Editing a nanobody against proprotein convertase P

The target is proprotein convertase P from Mycolicibacterium brisbanense: MRFMCHCRELVSTNATPAPETFSVIGTADEEESLESWAHAAAEYVTAVRNGHRDSWMAQHFSHLPDASDSEVLSDLLTKYLLPHQRLDIICPACGRLWRQDAPGGSAHRSFLPEG

The starting nanobody, numbered sequentially rather than by an antibody scheme: QVQLVESGGGLVQAGGSLRLSCAASGRLPRDGGVGWFRQAPGKEREIVGAIQVTYGFTYYADSVRGRVTISRDYAQNTVYLQMNSLKPEDTAVYYCAADRDYDLSNPHLPSEYDYWGQGTQVTVSS

Backbone model:
Amino acid sequence: MRFMCHCRELVSTNATPAPETFSVIGTADEEESLESWAHAAAEYVTAVRNGHRDSWMAQHFSHLPDASDSEVLSDLLTKYLLPHQRLDIICPACGRLWRQDAPGGSAHRSFLPEG
Amino acid sequence: QVQLVESGGGLVQAGGSLRLSCAASGRLPRDGGVGWFRQAPGKEREIVGAIQVTYGFTYYADSVRGRVTISRDYAQNTVYLQMNSLKPEDTAVYYCAADRDYDLSNPHLPSEYDYWGQGTQVTVSS
């Protein structure tokens, strides 16, 4: 993804070198996300061990029935983390911090270092 | 290679609600986004709203702000457009589109999107 900084630098997550980026999550939300993921992952493992993978995939991942175990577990983690994460990006030209206002938020704010 | 299929279109009375679905056949790019566009007869294709795949930055056109919501269902690999308080001027073919490098500054531009669905008709009767 990309946007224009106030300093006129085109900031892009696909740039080389990539700008400094951070995925930020509140600690209570992080605990909830990990617990939800662990529960879902355990259900998946149980389904696979008991020969019910196909029915589990039809219920939870109908769009990717051929996904590997690692793909399933990774997508489950994404499902439970992304609703609680926001993005911070540092402009590589001027050092301005760009912060997403809230998880899933439509806006972002910029900050200069104080001092 | 991502293929997009819209569904949920149809005939609805003014003041009603409709939920459109955009199902992707493969993994959506992490740095990409999904945009919903519409095209009424004789008009240019215009943005309705967009969502960034990973962090959920949303954009809504002023003409629909407050009446629509875009969301993603990770289990179904589907992006939804919920439309409320529908008006006859919302009548159009609705398209979903995806890109690989979402432009937070210009999510409204059709030229930013690499993959397009076939479209679904929405007709709002007065």

Every structure and outcome here comes from computation, so the verdicts reflect predictions and not measured affinities.

The first mutant, Y55I, is a far poorer predicted binder than the starting design. Tyr55, in the nanobody's CDR2, rests against the target's Met1, Arg86 and Leu87, and hydrogen bonds to Ser23 and, through backbone, to Gln100. Isoleucine keeps the hydrophobicity but gives up the ring and hydroxyl, and no reliable complex emerges.

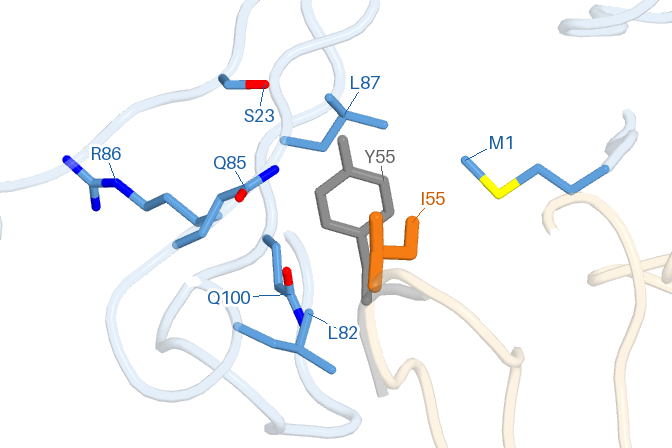
Y55I beside target Met1, Ser23, Arg86 and Leu87, with the old side chain in gray, the new one in orange and target residues in blue. The close-ups each come from a single predicted structure, whose polar contacts are dashed; some don't hold up in repeat predictions, and the text doesn't count them.

R100E, in CDR3, is predicted to be beneficial and becomes the current lead. Arginine and glutamate alike only graze the target's Asn14, so the contacts don't explain the gain. The reversed charge may suit the nearby target Arg2, but that is a guess.

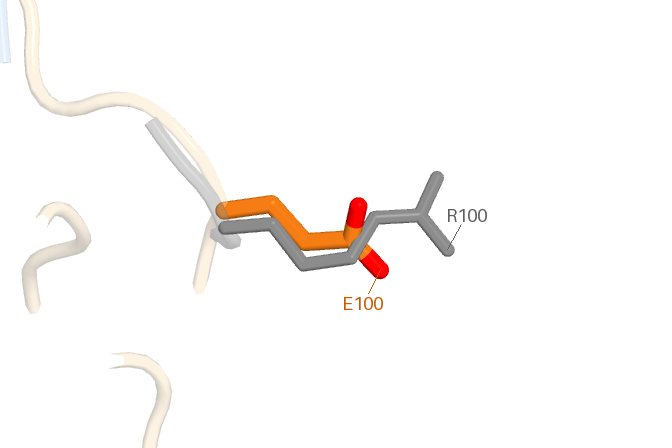
R100E, with no target residue close enough to be drawn.

With T58Y, in CDR2, predicted affinity is much lower than the current lead's. Thr58 only brushes the target's Ser106, yet a tyrosine here leaves the binding position uncertain. Perhaps a broad, rigid ring fits poorly beside this target loop.

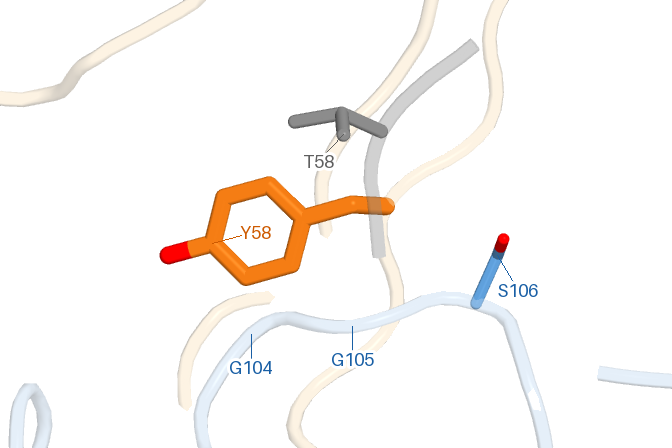
T58Y next to target Gly104, Gly105 and Ser106.

Y55I, now made alongside Glu100, is predicted to be strongly deleterious. In the current lead, Tyr55 has its earlier contacts plus a backbone-to-backbone hydrogen bond with the target's Gly104. Isoleucine again yields no dependable complex, so the CDR3 edit does not compensate for losing the tyrosine.

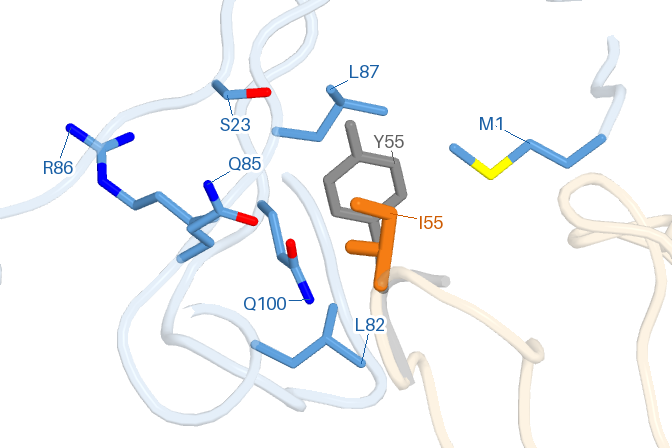
Y55I among target Met1, Ser23, Arg86, Leu87 and Gln100.

For Y55R/D101E, the predicted effect is strongly negative, and the nanobody cannot be placed with confidence. Asp101, in CDR3, had formed a salt bridge with the target's Arg2 and hydrogen bonds with Met1, Arg2 and Asn14. Glutamate keeps the charge but reaches farther, while arginine at 55 would bring a positive charge near the target's Arg86. Either edit could be responsible.

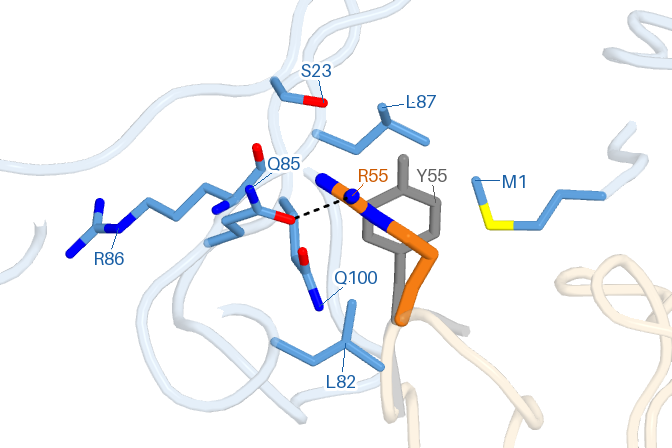
The Y55R edit near target Ser23, Arg86 and Leu87.

T58E is predicted to be neutral, and the current lead stays. The faint touch on the target's Ser106 becomes a hydrogen bond involving backbone. A flexible polar side chain seems tolerable here, though a new hydrogen bond need not bring a net gain, since polar groups give up water to form one.

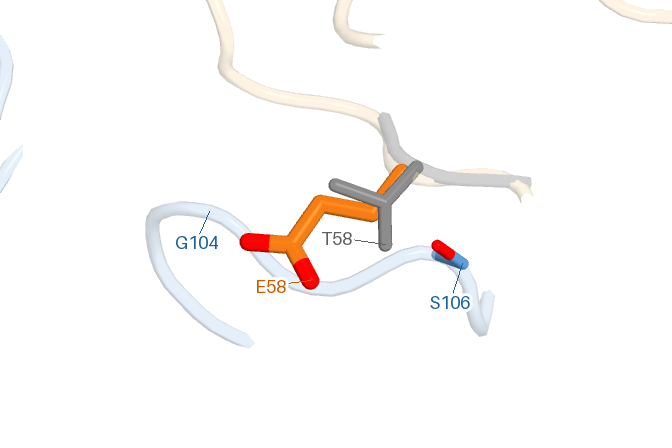
T58E beside target Gly104 and Ser106.

R27Y/D101W is predicted to bind more weakly. Arg27, in CDR1, had a salt bridge to Asp75 on a target helix, whereas tyrosine finds no lasting partner. Trp101 lies against the target's Thr13 and Asn14 but forfeits the aspartate's salt bridge and hydrogen bonds. Both edits remove charge pairing, and their costs cannot be separated.

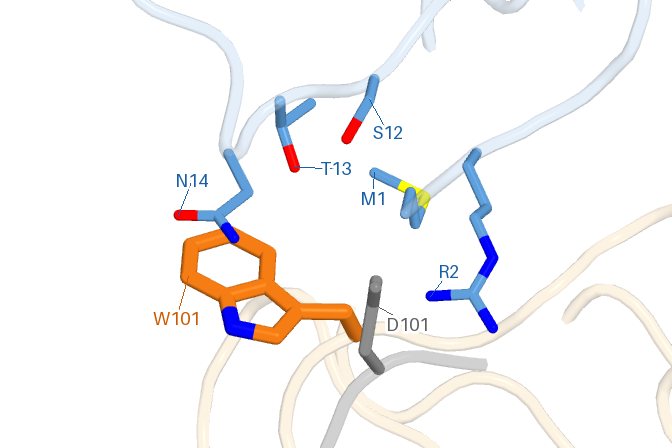
The D101W edit with target Met1, Arg2, Thr13 and Asn14.

L104Y/S105D, in CDR3, is a better predicted binder and takes over as the current lead, keeping Glu100. Tyr104 preserves leucine's backbone pairing with the target's Arg2 and its contact with Phe3, and also reaches Met1 and His108. Where serine hardly met the target, Asp105 sits against Phe3 and hydrogen bonds to the backbone of Met4.

Elsewhere, binder Phe57, Tyr74 and Tyr102 pick up packing, while Tyr55 loses target Met1 and Asp101 loses target Asn14. A fuller grip on the start of the target chain plausibly explains the gain, but neither edit can be credited alone.

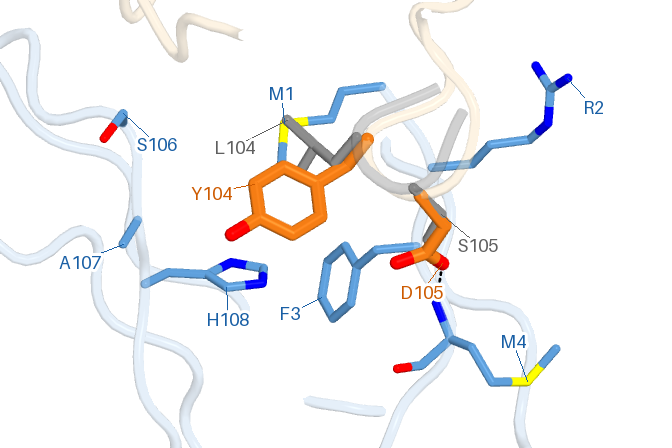
L104Y/S105D along target Met1, Arg2, Phe3, Met4 and His108.

The predicted effect of D101K is sharply negative. Asp101 pairs with the charge of the target's Arg2 and hydrogen bonds to the backbone of Met1. Lysine would face that arginine with a like charge, a likely reason that no convincing complex forms.

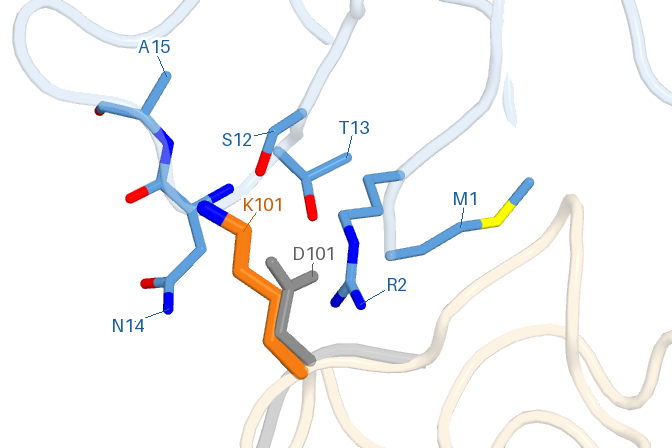
D101K laid onto the earlier design's pose, near target Met1, Arg2 and Asn14.

F57I has much lower predicted affinity. Phe57, in CDR2, spreads across the target's Met1, Leu87, Gln100, Ser106, Ala107 and His108, of which isoleucine retains only Met1 and His108. Binder Tyr55 also loses its hold on target Ser23 and Arg86, and Tyr104 trades target Met1 for a hydrogen bond to Ser106. The flat ring appears both to fill this site and to support its neighbors.

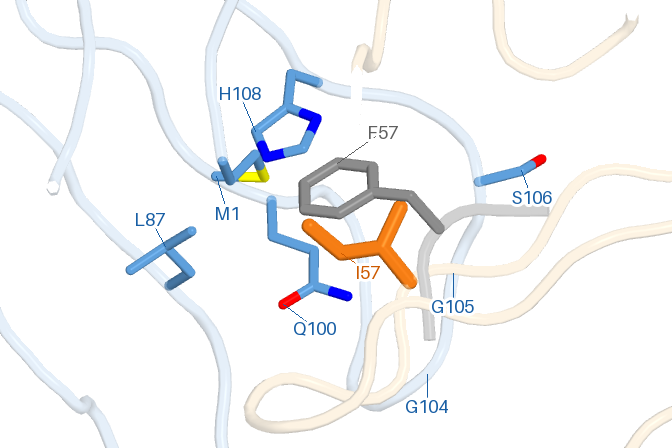
F57I among target Met1, Leu87, Gln100, Ser106 and His108.

T58K is predicted to bind more tightly, and Lys58 joins the earlier retained edits in the current lead. In place of threonine's glancing contact with the target's Ser106, lysine hydrogen bonds to the backbone of Gly104. Its slender chain may reach where tyrosine's ring could not fit, and its amine can donate to a backbone carbonyl, which glutamate's carboxylate cannot.

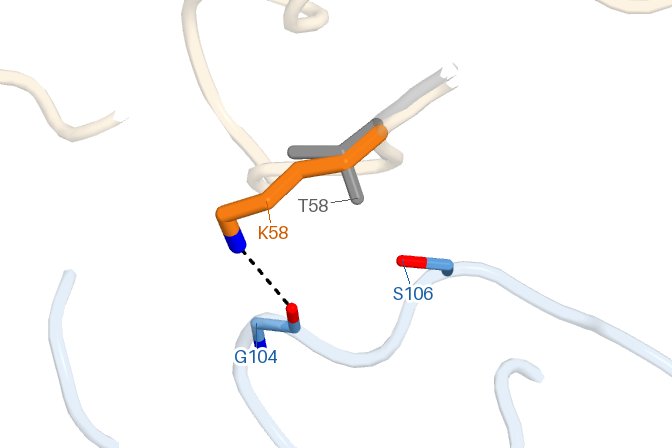
T58K beside target Gly104 and Ser106.

D105F is a much poorer predicted binder. Phenylalanine still meets the target's Phe3 but cannot make aspartate's hydrogen bond to the Met4 backbone. Binder Tyr104 gains hydrogen bonds to target Ser106 and His108, yet Phe57 loses target Ala107 and His108, and Tyr102 loses its packing on target Met1. A small polar anchor seems to serve better here than added hydrophobic bulk.

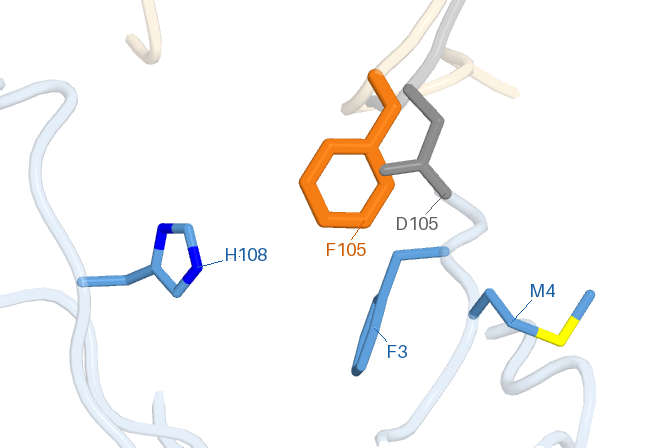
D105F with target Phe3, Met4 and His108.

Y55N is predicted to be highly deleterious, with no trustworthy placement on the target. In the current lead, Tyr55 lies along the target's Gln85, Arg86 and Leu87 while hydrogen bonding to Ser23. Asparagine can form hydrogen bonds too, but is probably too short to span this surface.

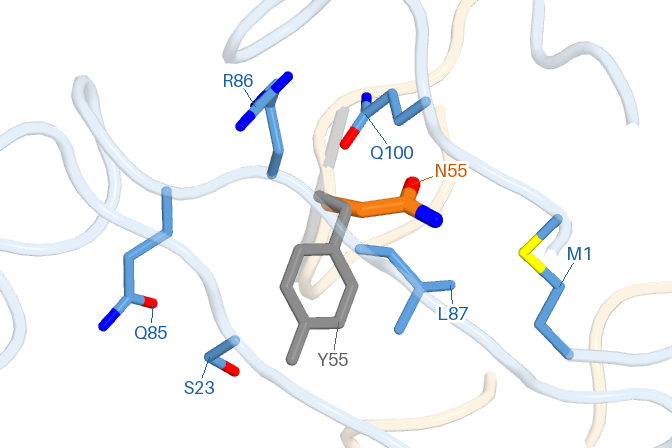
Y55N laid onto the earlier design's pose, near target Ser23, Gln85, Arg86 and Leu87.

With Y102Q, in CDR3, predicted affinity is far lower and the binding arrangement becomes uncertain. Tyr102 rests on the target's Met1 and pairs backbone to backbone with Arg2. Glutamine could in principle keep that pairing, which suggests the ring matters, either for covering Met1 or for shaping the loop.

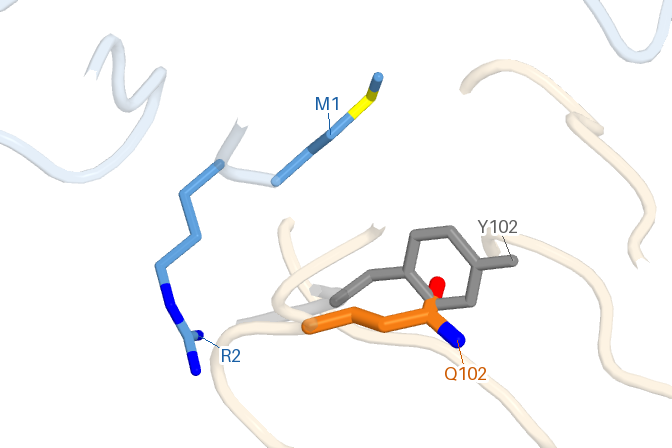
Y102Q laid onto the earlier design's pose, beside target Met1 and Arg2.

Y55L is predicted to bind much more weakly. Leucine keeps the contact with the target's Leu87 and the backbone hydrogen bond to Gln100, but loses Ser23, Gln85 and Arg86. Binder Phe57 also slips off target Leu87, and new hydrogen bonds from Asp101 and Tyr104 do not make up the loss. Hydrophobicity alone appears insufficient at position 55.

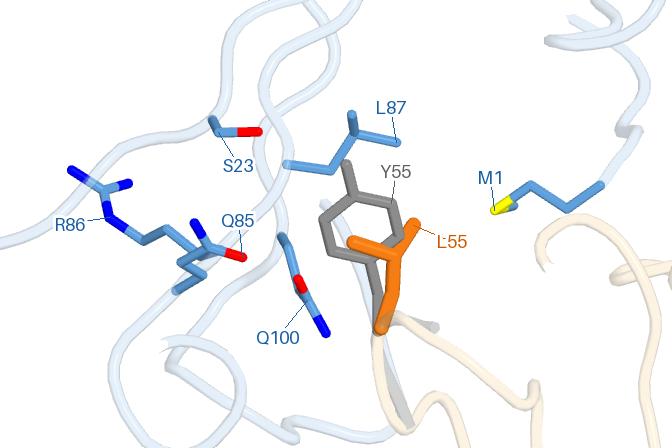
Y55L with target Ser23, Gln85, Arg86, Leu87 and Gln100.

Y55N/Y102W has a strongly negative predicted effect. Like leucine, Asn55 holds only the target's Leu87 and Gln100. Trp102 keeps the backbone pairing with target Arg2 but no longer covers Met1. Farther away, binder Arg27 gains a salt bridge to target Glu71, and Tyr74 loses a hydrogen bond to target Asp75. Since Y55N fares badly by itself, this mutant says little about tryptophan.

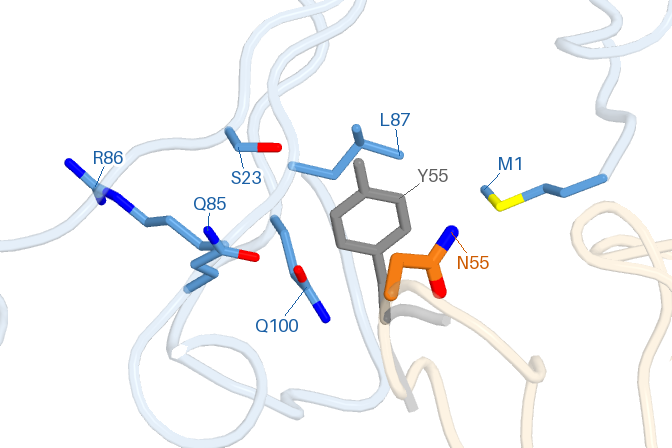
The Y55N edit near target Ser23, Arg86, Leu87 and Gln100.

R27Y/Y102E is a far poorer predicted binder, and no credible complex is found. It removes both the arginine that pairs with the target's Asp75 and the ring that covers its Met1. Glutamate's charge, though close to target Arg2, does not rescue the pair, and the blame cannot be divided.

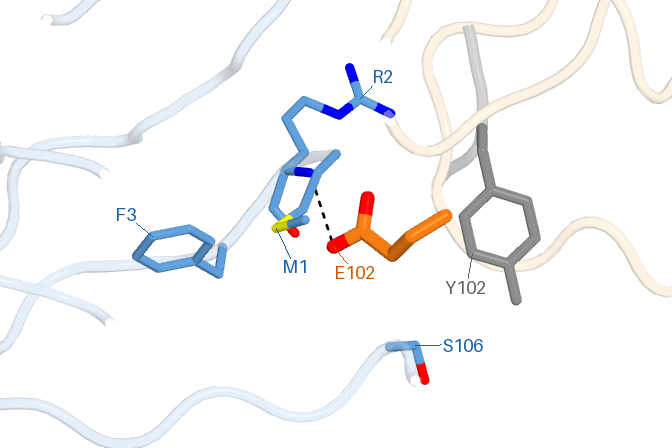
The Y102E edit with target Met1, Arg2, Phe3 and Ser106.

For R27A, predicted affinity is much lower. Alanine cannot form the salt bridge with the target's Asp75 and makes no stable contact of its own. The nanobody's framework residue Tyr74 also loses its hold on target Asp75 and Lys79, suggesting that Arg27 helps seat this side of the binder against the helix.

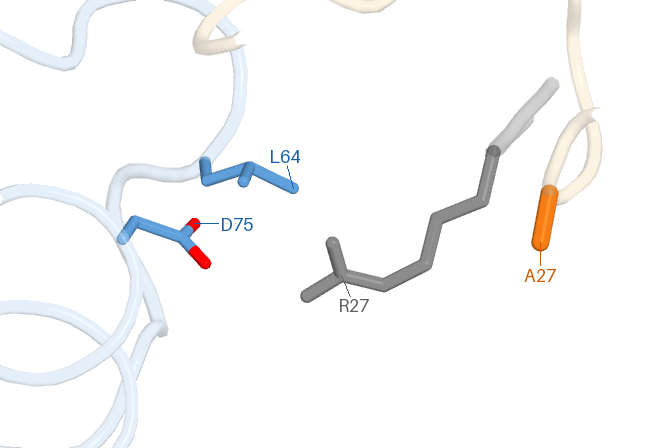
R27A near target Leu64 and Asp75.

The best design overall is therefore T58K/R100E/L104Y/S105D. It is a far better predicted binder than the start, and its interface is modelled with confidence.

Its sequence is: QVQLVESGGGLVQAGGSLRLSCAASGRLPRDGGVGWFRQAPGKEREIVGAIQVTYGFKYYADSVRGRVTISRDYAQNTVYLQMNSLKPEDTAVYYCAADEDYDYDNPHLPSEYDYWGQGTQVTVSS

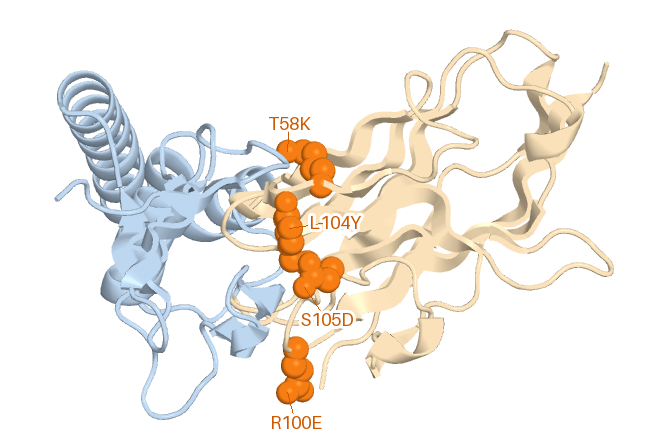
The whole final complex, with the target in pale blue, the binder in pale orange and side chains that differ from the start as orange spheres.

The predictions favor a CDR3 that runs along the target's Met1 to Met4, pairing backbones with Arg2 and surrounding its charge with the binder's Asp101, Asp103 and Glu112. They favor tyrosine at binder position 102 over target Met1, Tyr104 together with Asp105 against target Phe3, and glutamate over arginine at binder position 100, for reasons that remain unclear.

In CDR2, the predictions favor aromatic rings: Tyr55 to cover the target's Gln85 to Leu87 and reach Ser23, and Phe57 to lie between Met1, Leu87 and His108. Binder position 58 does best with a lysine that reaches the target's Gly104 backbone. On the helical side, binder Arg27 pairs with target Asp75, next to framework residues 74 to 77, which contact the target but were never varied.

The binder edits to avoid, on these predictions, are non-aromatic replacements at 55, 57 or 102, bulky rings at 58 or 105, a positive charge at 101, and removal of the arginine at 27.